# Worked Variants of an Antibody Fv Against an AraC/XylS-Type Domain

The target is the HTH araC/xylS-type domain-containing protein from a Bacteroidota bacterium, possibly one domain of it.

Target sequence: MKPSKHEHDLVLKAIIEHYTSTQFTAQRLAEIIGITEKRLNDICHTHFGKTPARLIQNYRIQRALEYHAEMGEENFNCILVGFDNHRRYVTALKKYRSTLKQ

Starting antibody Fv, heavy chain (H:) and light chain (L:), each numbered sequentially: VH: DVQLQESGPGLVKPSQSLSLTCSVTGYSITSGASYSWIRQFPGNKLEWMGYIGYRANTIFNPSLKSRFSITRDTSKNQFFLKLNSVTTEDTATYYCTRHNILQLGDVFWGQGTSVTVSS VL: DIQLTQTTSSLSASLGDRVTISCRASQDIDLGLNWYQQKPDGTVKLLIYYALLRASGVPSRFTASGSGRDYSLAISNLEQEDIATYFCQQAPIPPWTFGGGTKLEIK

The predicted pose of the binder on its target:
């Protein structure tokens, strides 16, 4: 069954609304919009070319880069964008920046 | 509810400084949003000049180098553009805009003010 | 700096038509793209944010698509009020940059 435009809009809106929660995962995203994780994976692959987890992570990093500009990187805390672990944040940031070089 | 209004001189001579004001109503400029100056040249090209955050941090387009600054007056709820050593290439319509990290769809533009640099 | 290319600088269509405006980024911008409408009087409003989502008050005949480097804005059932120039803009990476615009006229 093909993903509808309504479903992928719901995915993006849920990410925008909930990304700051450290408890917000791909599983929680699927629960919020009322679909299975398998369906969520299909939607994200078809429309965004990424897994749901990657889409959430990339959104969080984009917001972090704006916070770096707004307040200075030294004043930024990754919990502001939903990371509860600094090491995971640094890893995600490195990964995001390496894709920009391609 | 949020309104932005640009004001300033419409004509500036080469080598002088351009000064513009953005007046913000309906929202405090210290309350969590960021504000940009964007200009549109003849021929429609848009250029983001820089922004000022709610904590007064600034980021500038490298293309403007040291000619450009943004300041603010929180008591008047205004922020300002200053562009030094203008040339005819600085002729443009200047817009101030508001954006918000937490509300991506919350983007507002002022009406724009036309500035001509001519002797 | 990220370049955004709108290859069609102007287009003309009839009332009721459907048109599509394209924007290609010089690199993957991961949905970090907005669409703006600039009316002939110079007023600008946000149509689409985060590549796909309609801003408040934007009619459903405006739709958007794309991912990665390639993005599109579609306008169906064209109305007289749609006479405007349409710009894409990348948001996440300063300096923020704009496409060159696509001017839409109704014949």
């Amino acid at each position: 069954m093909k993903p509808s435009k309504h479903e992928h809009d719901l995915v993006l809106k849920a990410i925008i609304e909930h990304y700051t929660s450290t408890q917000f995962t791909a599983q929680r995203l699927a629960e919020i919009i009322g679909i299975t994780e398998k369906r969520l994976n299909d939607i994200c692959h078809t429309h965004f070319g990424k897994t749901p987890a990657r889409l959430i992570q990339n959104y969080r990093i984009q917001r972090a880069l704006e916070y770096h500009a707004e307040m200075g990187e030294e004043n930024f805390n990754c919990i502001l964008v939903g990371f509860d672990n600094h090491r995971r944040y640094v890893t995600a940031l490195k990964k995001y920046r390496s894709t920009l070089k391609q | 509810d949020v309104q932005l209004q640009e004001s300033g001189p419409g004509l500036v001579k080469p080598s002088q400084s351009l000064s513009l004001t953005c007046s913000v109503t309906g929202y405090s400029i210290t309350s969590g949003a960021s504000y940009s100056w964007i200009r549109q040249f003849p021929g429609n090209k848009l250029e983001w000049m820089g922004y000022i955050g709610y904590r007064a941090n600034t980021i500038f387009n490298p293309s403007l180098k040291s000619r450009f600054s943004i300041t603010r007056d929180t008591s008047k709820n205004q922020f300002f553009l200053k562009l030094n050593s203008v040339t005819t290439e600085d002729t443009a319509t200047y817009y101030c805009t508001r954006h918000n990290i937490l509300q991506l769809g919350d983007v507002f533009w002022g009406q724009g003010t036309s500035v001509t640099v001519s002797s | 700096d990220i370049q955004l290319t709108q290859t069609t600088s102007s287009l003309s269509a009839s009332l009721g038509d459907r048109v599509t405006i394209s924007c290609r980024a010089s690199q993957d911008i991961d949905l970090g793209l907005n669409w703006y409408q600039q009316k002939p009087d110079g007023t600008v409003k946000l149509l689409i944010y985060y590549a796909l989502l309609r801003a408040s008050g934007v009619p459903s005949r405006f739709t958007a698509s794309g991912s990665g480097r390639d993005y599109s804005l579609a306008i169906s059932n064209l109305e007289q009020e749609d006479i405007a120039t349409y710009f894409c803009q990348q948001a996440p990476i300063p300096p923020w940059t704009f496409g060159g615009g696509t001017k839409l006229e109704i014949k």

Every structure and every verdict on binding below is computed; nothing here has been measured.

## 1. H:R55K

Problem: H:Arg55 lies in CDR-H2. The swap H:R55K keeps the positive charge but changes the group that carries it. How does the variant compare with the starting design, which is the first running best?

Solution: It is about as likely to bind, by the model, so the starting design stays. H:Arg55 rests against target Met71, and H:Lys55 does the same. Nearby, H:Asn57 loses its packing against target Glu70. The likeliest reading is that either long, positively charged side chain can serve beside Met71.

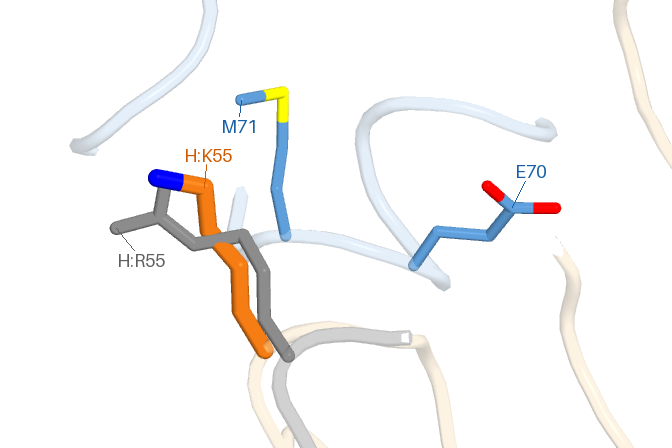
H:R55K with target Glu70 and Met71; the old side chain is gray, the new one orange and the target's residues blue. In every panel, a dashed line is a polar contact in that particular model; a bond that most other predictions lack is treated as absent in the text.

## 2. H:L102S

Problem: H:Leu102 is in CDR-H3. H:L102S replaces a greasy side chain with a small polar one. Does the prediction move?

Solution: Yes, this variant is more likely to bind, by the model, and H:L102S is carried forward. H:Leu102 only grazes target Tyr19 and Tyr67, whereas H:Ser102 forms a hydrogen bond with Tyr67. The backbone of H:Tyr54 also gains a hydrogen bond to target Glu70, while L:Asp28 gives up its salt bridge with target Lys50. A small hydroxyl probably suits the polar side of these tyrosines better than leucine does.

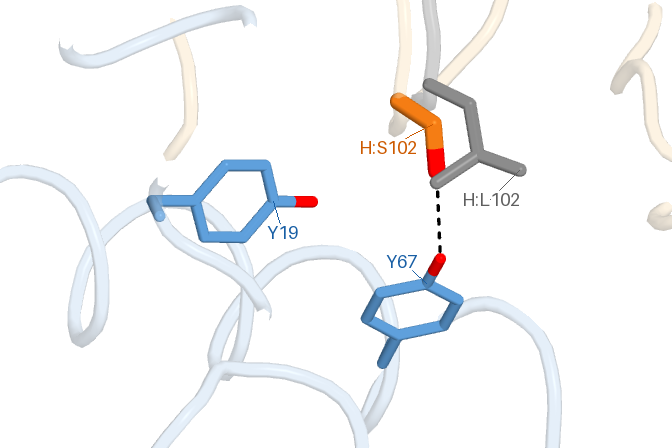
H:L102S with target Tyr19 and Tyr67.

## 3. H:H99R

Problem: H:His99 is also in CDR-H3. With H:L102S in place, H:H99R adds a long, positively charged side chain. What is that worth?

Solution: Very little: the variant is no more and no less likely to bind, by the model, and the running best is kept. H:His99 has no lasting target contact, while H:Arg99 forms a salt bridge with target Glu66. Elsewhere, H:Tyr54 and H:Asn57 lose hydrogen bonds to Glu70, and H:Ser34 gains packing against it. Opposite charges explain the new pair, but the contacts don't settle why it brings no net gain.

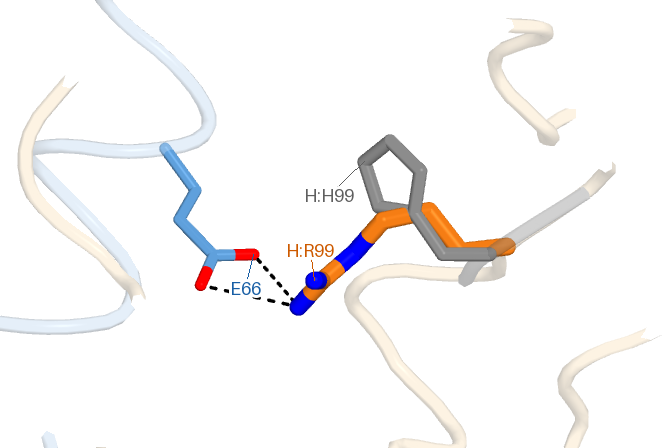
H:H99R with target Glu66.

## 4. L:R54L

Problem: L:Arg54 belongs to CDR-L2. L:R54L trades its charge for a hydrophobic side chain. Does the model respond?

Solution: Hardly at all. The variant is about equally likely to bind, by the model, and L:Arg54 remains. Neither L:Arg54 nor L:Leu54 has a lasting contact with the target, which probably explains the indifference. The one recorded change is remote: the backbone of H:Tyr54 loses its hydrogen bond to target Glu70.

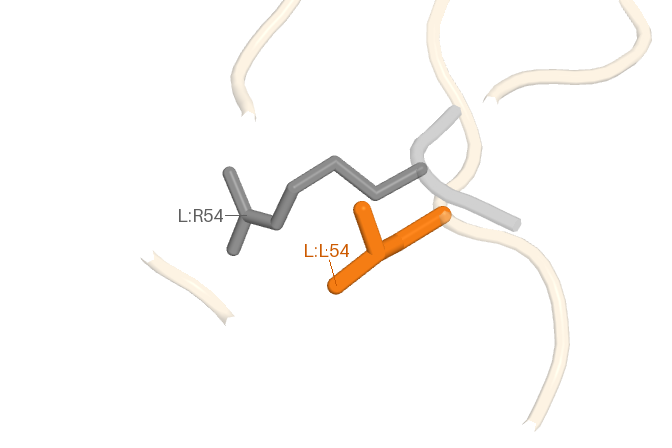
L:R54L, with no target residue close enough to be drawn.

## 5. H:G32K

Problem: H:Gly32 sits in CDR-H1 and has no side chain. H:G32K installs a long, charged one. Is it a help or a hindrance?

Solution: Neither, since the variant is level with the running best in predicted binding, and the glycine stays. H:Gly32 has no steady target contact, and H:Lys32 manages only a glancing one with target Glu70. H:Tyr54 and H:Asn57 lose hydrogen bonds to Glu70, while L:Asp28 and L:Asp30 gain contacts with target Lys50. A positive charge near a glutamate sounds useful, but here it seems to form no firm pairing.

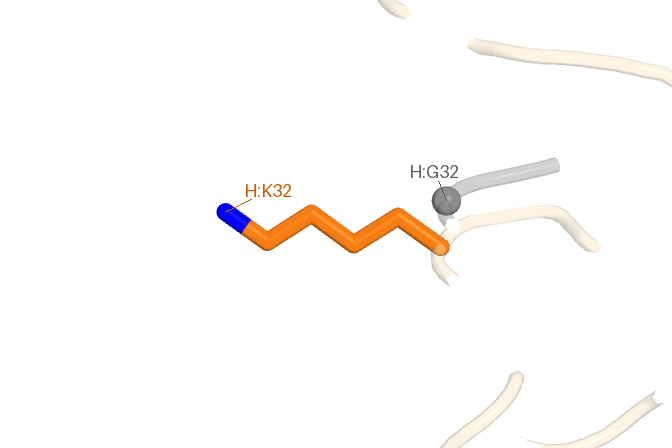
H:G32K, with no target residue close enough to be drawn.

## 6. L:Y49D

Problem: L:Tyr49 is a framework residue beside CDR-L2. L:Y49D exchanges a large aromatic ring for a small negative charge. What follows?

Solution: The variant is less likely to bind, by the model, and is set aside. L:Tyr49 lightly touches target Ile16, but L:Asp49 has no steady contact. Around target Glu70 the heavy chain rearranges: H:Ser34 and H:Asn57 lose hydrogen bonds, while H:Tyr54 exchanges one backbone bond for another and gains packing against target Met71. A charged side chain is probably a poor neighbor for hydrophobic Ile16.

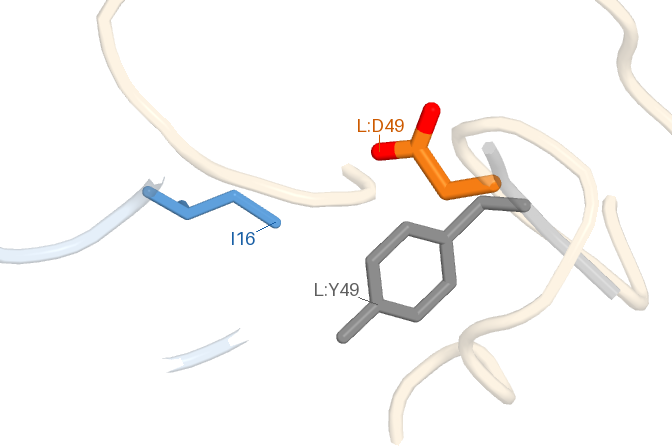
L:Y49D with target Ile16.

## 7. H:L104V

Problem: H:Leu104 is in CDR-H3. H:L104V keeps the side chain hydrophobic but makes it smaller. Does the lost bulk matter?

Solution: Not noticeably. The variant is about as likely to bind, by the model, and H:Leu104 is retained. Leucine packs against target Tyr59 and Arg63; valine keeps Arg63 but reaches Ile16 in place of Tyr59. One hydrophobic contact seems to stand in for another, which would fit the even result.

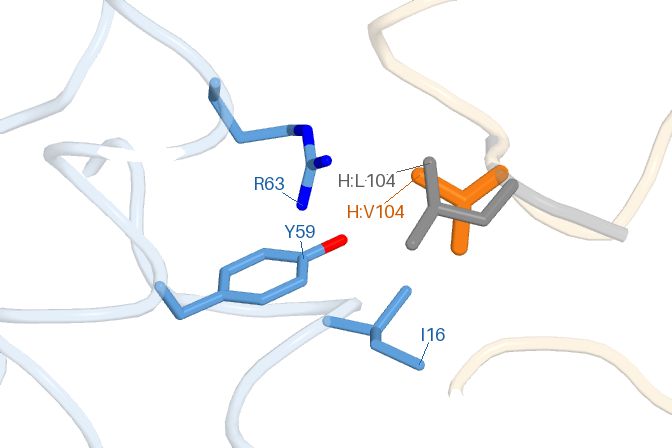
H:L104V with target Ile16, Tyr59 and Arg63.

## 8. H:I101M

Problem: H:Ile101 is another CDR-H3 residue. H:I101M swaps a branched hydrophobic side chain for a longer, unbranched one. Is the exchange neutral?

Solution: No, the variant is less likely to bind, by the model, and isoleucine stays. H:Ile101 packs against target Arg63, Glu66, Tyr67 and Glu70, and its backbone hydrogen-bonds to Arg63. H:Met101 keeps the other three but loses both contacts with Arg63. Hydrogen bonds from H:Tyr51 and H:Tyr54 to Glu70 also go, despite some light-chain gains. Shape appears to matter here as well as hydrophobicity.

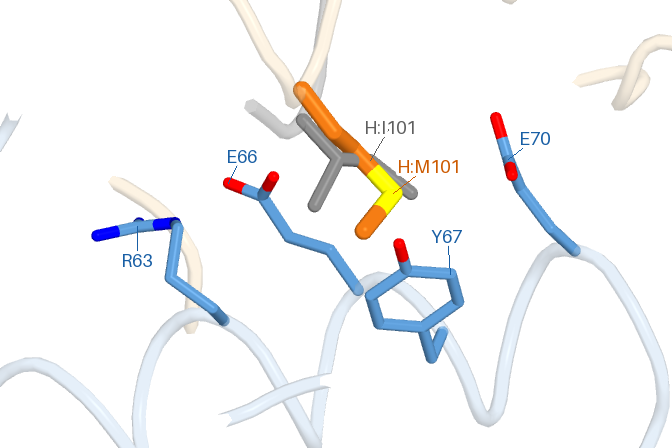
H:I101M with target Arg63, Glu66, Tyr67 and Glu70.

## 9. H:A33S

Problem: H:Ala33 is in CDR-H1. H:A33S adds a single hydroxyl. Can so small a swap shift the prediction?

Solution: It doesn't; the variant is on a par with the running best for predicted binding, and alanine is kept. H:Ala33 brushes target Glu70, and H:Ser33 has no steady contact at all. Target Glu66 gains a backbone hydrogen bond from the H:Tyr51 side chain and packing from L:Trp96, yet these additions don't lift the prediction. The contacts offer no clear reason.

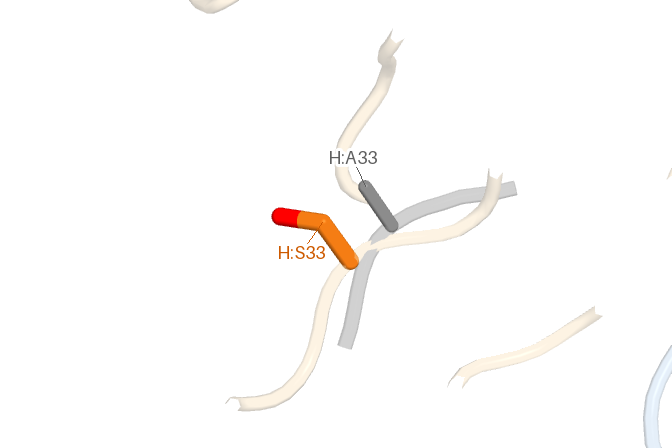
H:A33S, with no target residue close enough to be drawn.

## 10. L:G32K

Problem: L:Gly32 lies in CDR-L1. L:G32K places a long, positively charged side chain there. Can the interface accommodate it?

Solution: Apparently not. The variant is far less likely to bind, by the model, and glycine remains. L:Gly32 sits lightly against target Gln62. With L:Lys32, the model no longer settles on a trustworthy placement, so there are no new contacts to interpret. Size, charge or both could be to blame, and this swap alone can't separate them.

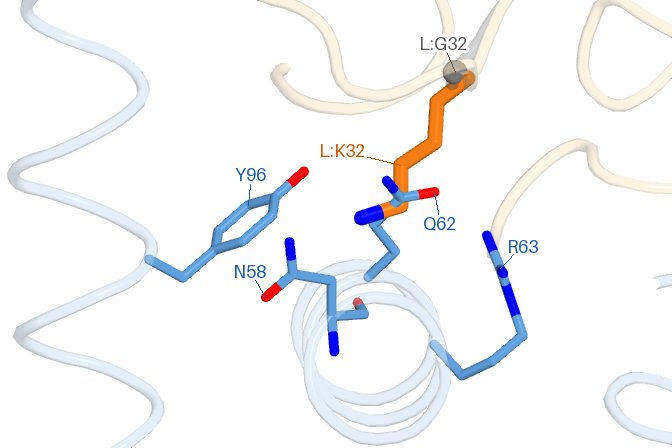
L:G32K laid onto the earlier design's pose, with target Asn58, Gln62, Arg63 and Tyr96.

## 11. L:L31D

Problem: L:Leu31 is the neighboring CDR-L1 residue. L:L31D replaces a hydrophobic side chain with a negatively charged one. How costly is that?

Solution: Very costly: the variant is far less likely to bind, by the model, and L:Leu31 stays. Leucine packs against target Phe48. With aspartate the predicted complex loses any reliable arrangement, so its contacts can't be read. A charge facing an aromatic, hydrophobic residue is the probable problem.

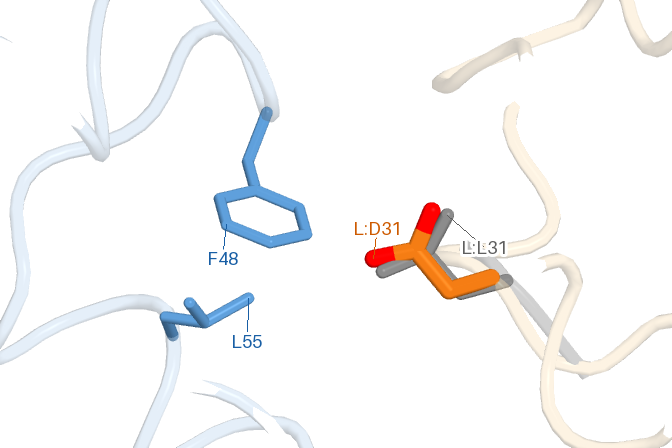
L:L31D with target Phe48 and Leu55.

## 12. H:I101Y

Problem: Back at H:Ile101 in CDR-H3, H:I101Y tries a large aromatic side chain. Does it fare differently from methionine?

Solution: It fares no better against the running best: the variant is less likely to bind, by the model, and is not carried forward. H:Tyr101 still packs against target Glu66, Tyr67 and Glu70, but the packing and backbone hydrogen bond to Arg63 disappear, just as with methionine. The shared loss suggests that isoleucine's compact shape helps to hold the Arg63 contacts.

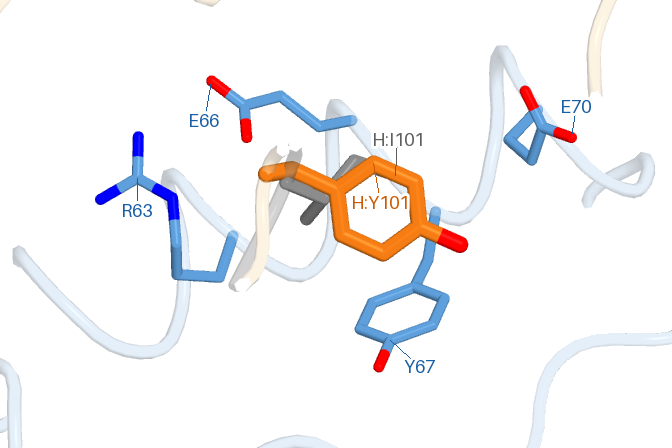
H:I101Y with target Arg63, Glu66, Tyr67 and Glu70.

## 13. L:G32A

Problem: L:Gly32 in CDR-L1 comes up again, this time with the smallest addition, a methyl group. What does L:G32A do?

Solution: It leaves the variant about as likely to bind, by the model, and the running best is unchanged. L:Ala32 touches target Gln62 as lightly as glycine does. L:Asp28 and L:Asp30 gain contacts with target Lys50, while H:Tyr54 and H:Asn57 lose hydrogen bonds to Glu70. Beside the lysine result, this suggests that the site accepts a small, uncharged side chain but not a long, charged one.

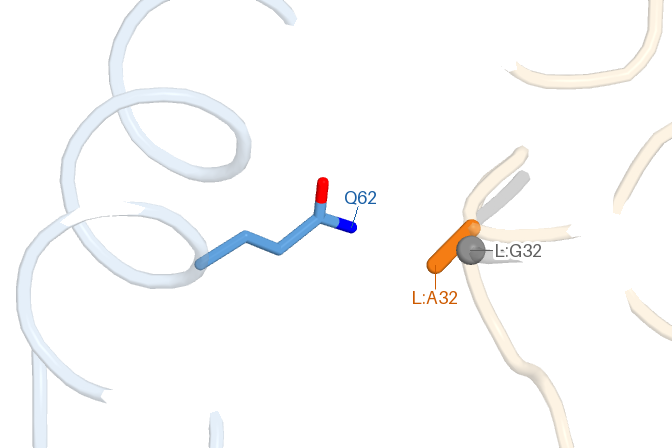
L:G32A with target Gln62.

## 14. H:N57G

Problem: H:Asn57 is in CDR-H2. H:N57G removes its polar side chain entirely. Is anything lost?

Solution: Contacts are, but the variant is more likely to bind, by the model, and H:N57G joins H:L102S in the running best. H:Asn57 hydrogen-bonds to the backbone of target Glu70 and packs against Glu70 and Met71; H:Gly57 barely meets Glu70. Meanwhile, H:Tyr51 turns from the Glu70 backbone to Glu66, which H:His99 also joins by a hydrogen bond. Relief of crowding is possible, but the contacts don't prove it.

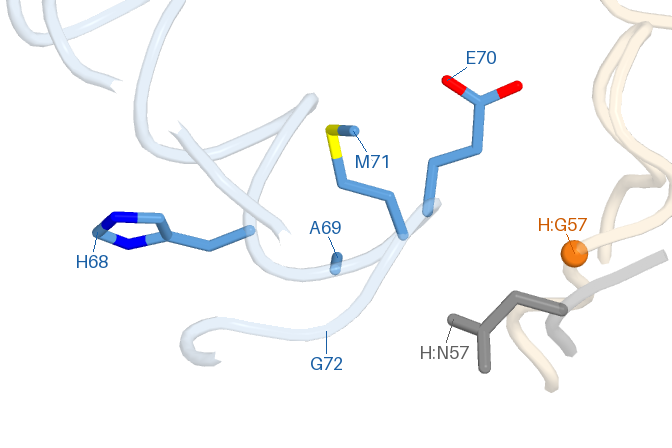
H:N57G with target His68, Ala69, Glu70, Met71 and Gly72.

## 15. H:S102P

Problem: H:Ser102 in CDR-H3 is itself a swapped residue. H:S102P puts a rigid, nonpolar ring in its place. What happens?

Solution: The variant is far less likely to bind, by the model, and serine stays. H:Ser102 hydrogen-bonds to target Tyr19 and Tyr67. H:Pro102 loses both bonds, though its backbone gains one to Arg63. H:Tyr51 and H:His99 also let go of Glu66. Proline's side chain can't form hydrogen bonds, which probably accounts for part of the large drop.

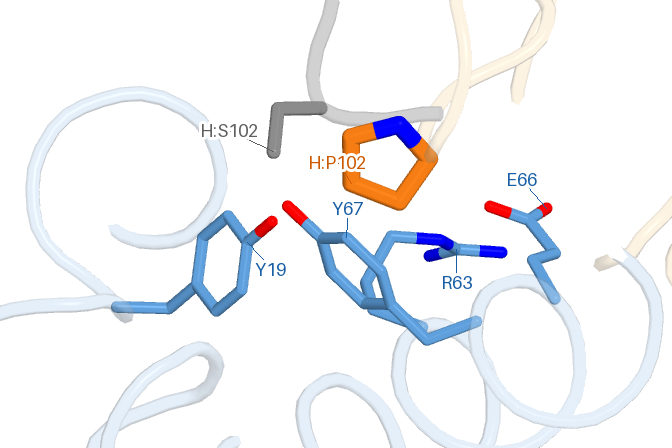
H:S102P with target Tyr19, Arg63, Glu66 and Tyr67.

## 16. H:Y51S

Problem: H:Tyr51 is in CDR-H2. H:Y51S cuts a large aromatic side chain down to a small hydroxyl. Does the interface suffer?

Solution: Not by this prediction: the variant is more likely to bind, by the model, and H:Y51S is carried forward. H:Tyr51 hydrogen-bonds to target Glu66 and packs against Glu66 and Glu70, whereas H:Ser51 has no steady contact. Hydrogen bonds from H:Tyr54, H:His99 and H:Ser102 to Glu70, Glu66 and Tyr67 also go. In return, H:Tyr54 packs against Met71 and L:Tyr49 against Ile16. The contact changes alone don't explain the gain.

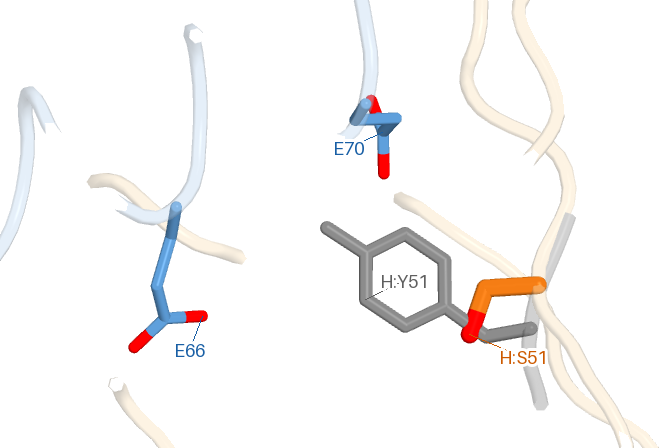
H:Y51S with target Glu66 and Glu70.

## The final design

The overall best carries H:L102S/N57G/Y51S and is far more likely to bind than the starting design, by the model.

Final design: VH: DVQLQESGPGLVKPSQSLSLTCSVTGYSITSGASYSWIRQFPGNKLEWMGSIGYRAGTIFNPSLKSRFSITRDTSKNQFFLKLNSVTTEDTATYYCTRHNISQLGDVFWGQGTSVTVSS VL: DIQLTQTTSSLSASLGDRVTISCRASQDIDLGLNWYQQKPDGTVKLLIYYALLRASGVPSRFTASGSGRDYSLAISNLEQEDIATYFCQQAPIPPWTFGGGTKLEIK

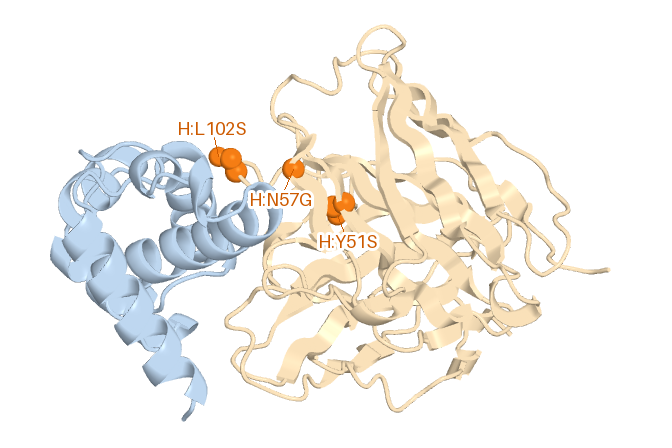
The whole final complex, with the target pale blue, the binder pale orange and the side chains that differ from the start shown as orange spheres.

## What this target wants from a binder

The predictions favor a hydrophobic light-chain patch. L:Leu31 faces target Phe48, while L:Tyr50, L:Leu52 and L:Leu53 gather around Leu12. Aspartate at L:31 is strongly disfavored. Nearby, L:Tyr49 meets Ile16, and aspartate there is disfavored too. L:Asp30 supplies the complementary charge for target Lys50. L:32 is best kept small: alanine is tolerated, lysine is not.

In CDR-H3, the model prefers isoleucine at H:101 to either methionine or tyrosine, and both replacements lose the contacts with target Arg63. H:104 needs a hydrophobic side chain, with leucine and valine about equal. H:102 favors serine, whose hydrogen bonds reach Tyr19 and, in some variants, Tyr67; leucine is less favored, and proline is much worse than serine.

In CDR-H2, the predictions favor small residues at H:51 and H:57, even though the larger originals make more contacts. Their benefit was seen in sequence, serine at H:51 on top of glycine at H:57, so whether either swap would help as much alone is unknown. More contacts do not guarantee a better prediction, and the new salt bridge of H:Arg99 with Glu66 makes the same point.

Finally, H:32, H:33, H:55 and L:54 each accept the one swap tried with little predicted effect. They look like places for cautious variation rather than the source of binding.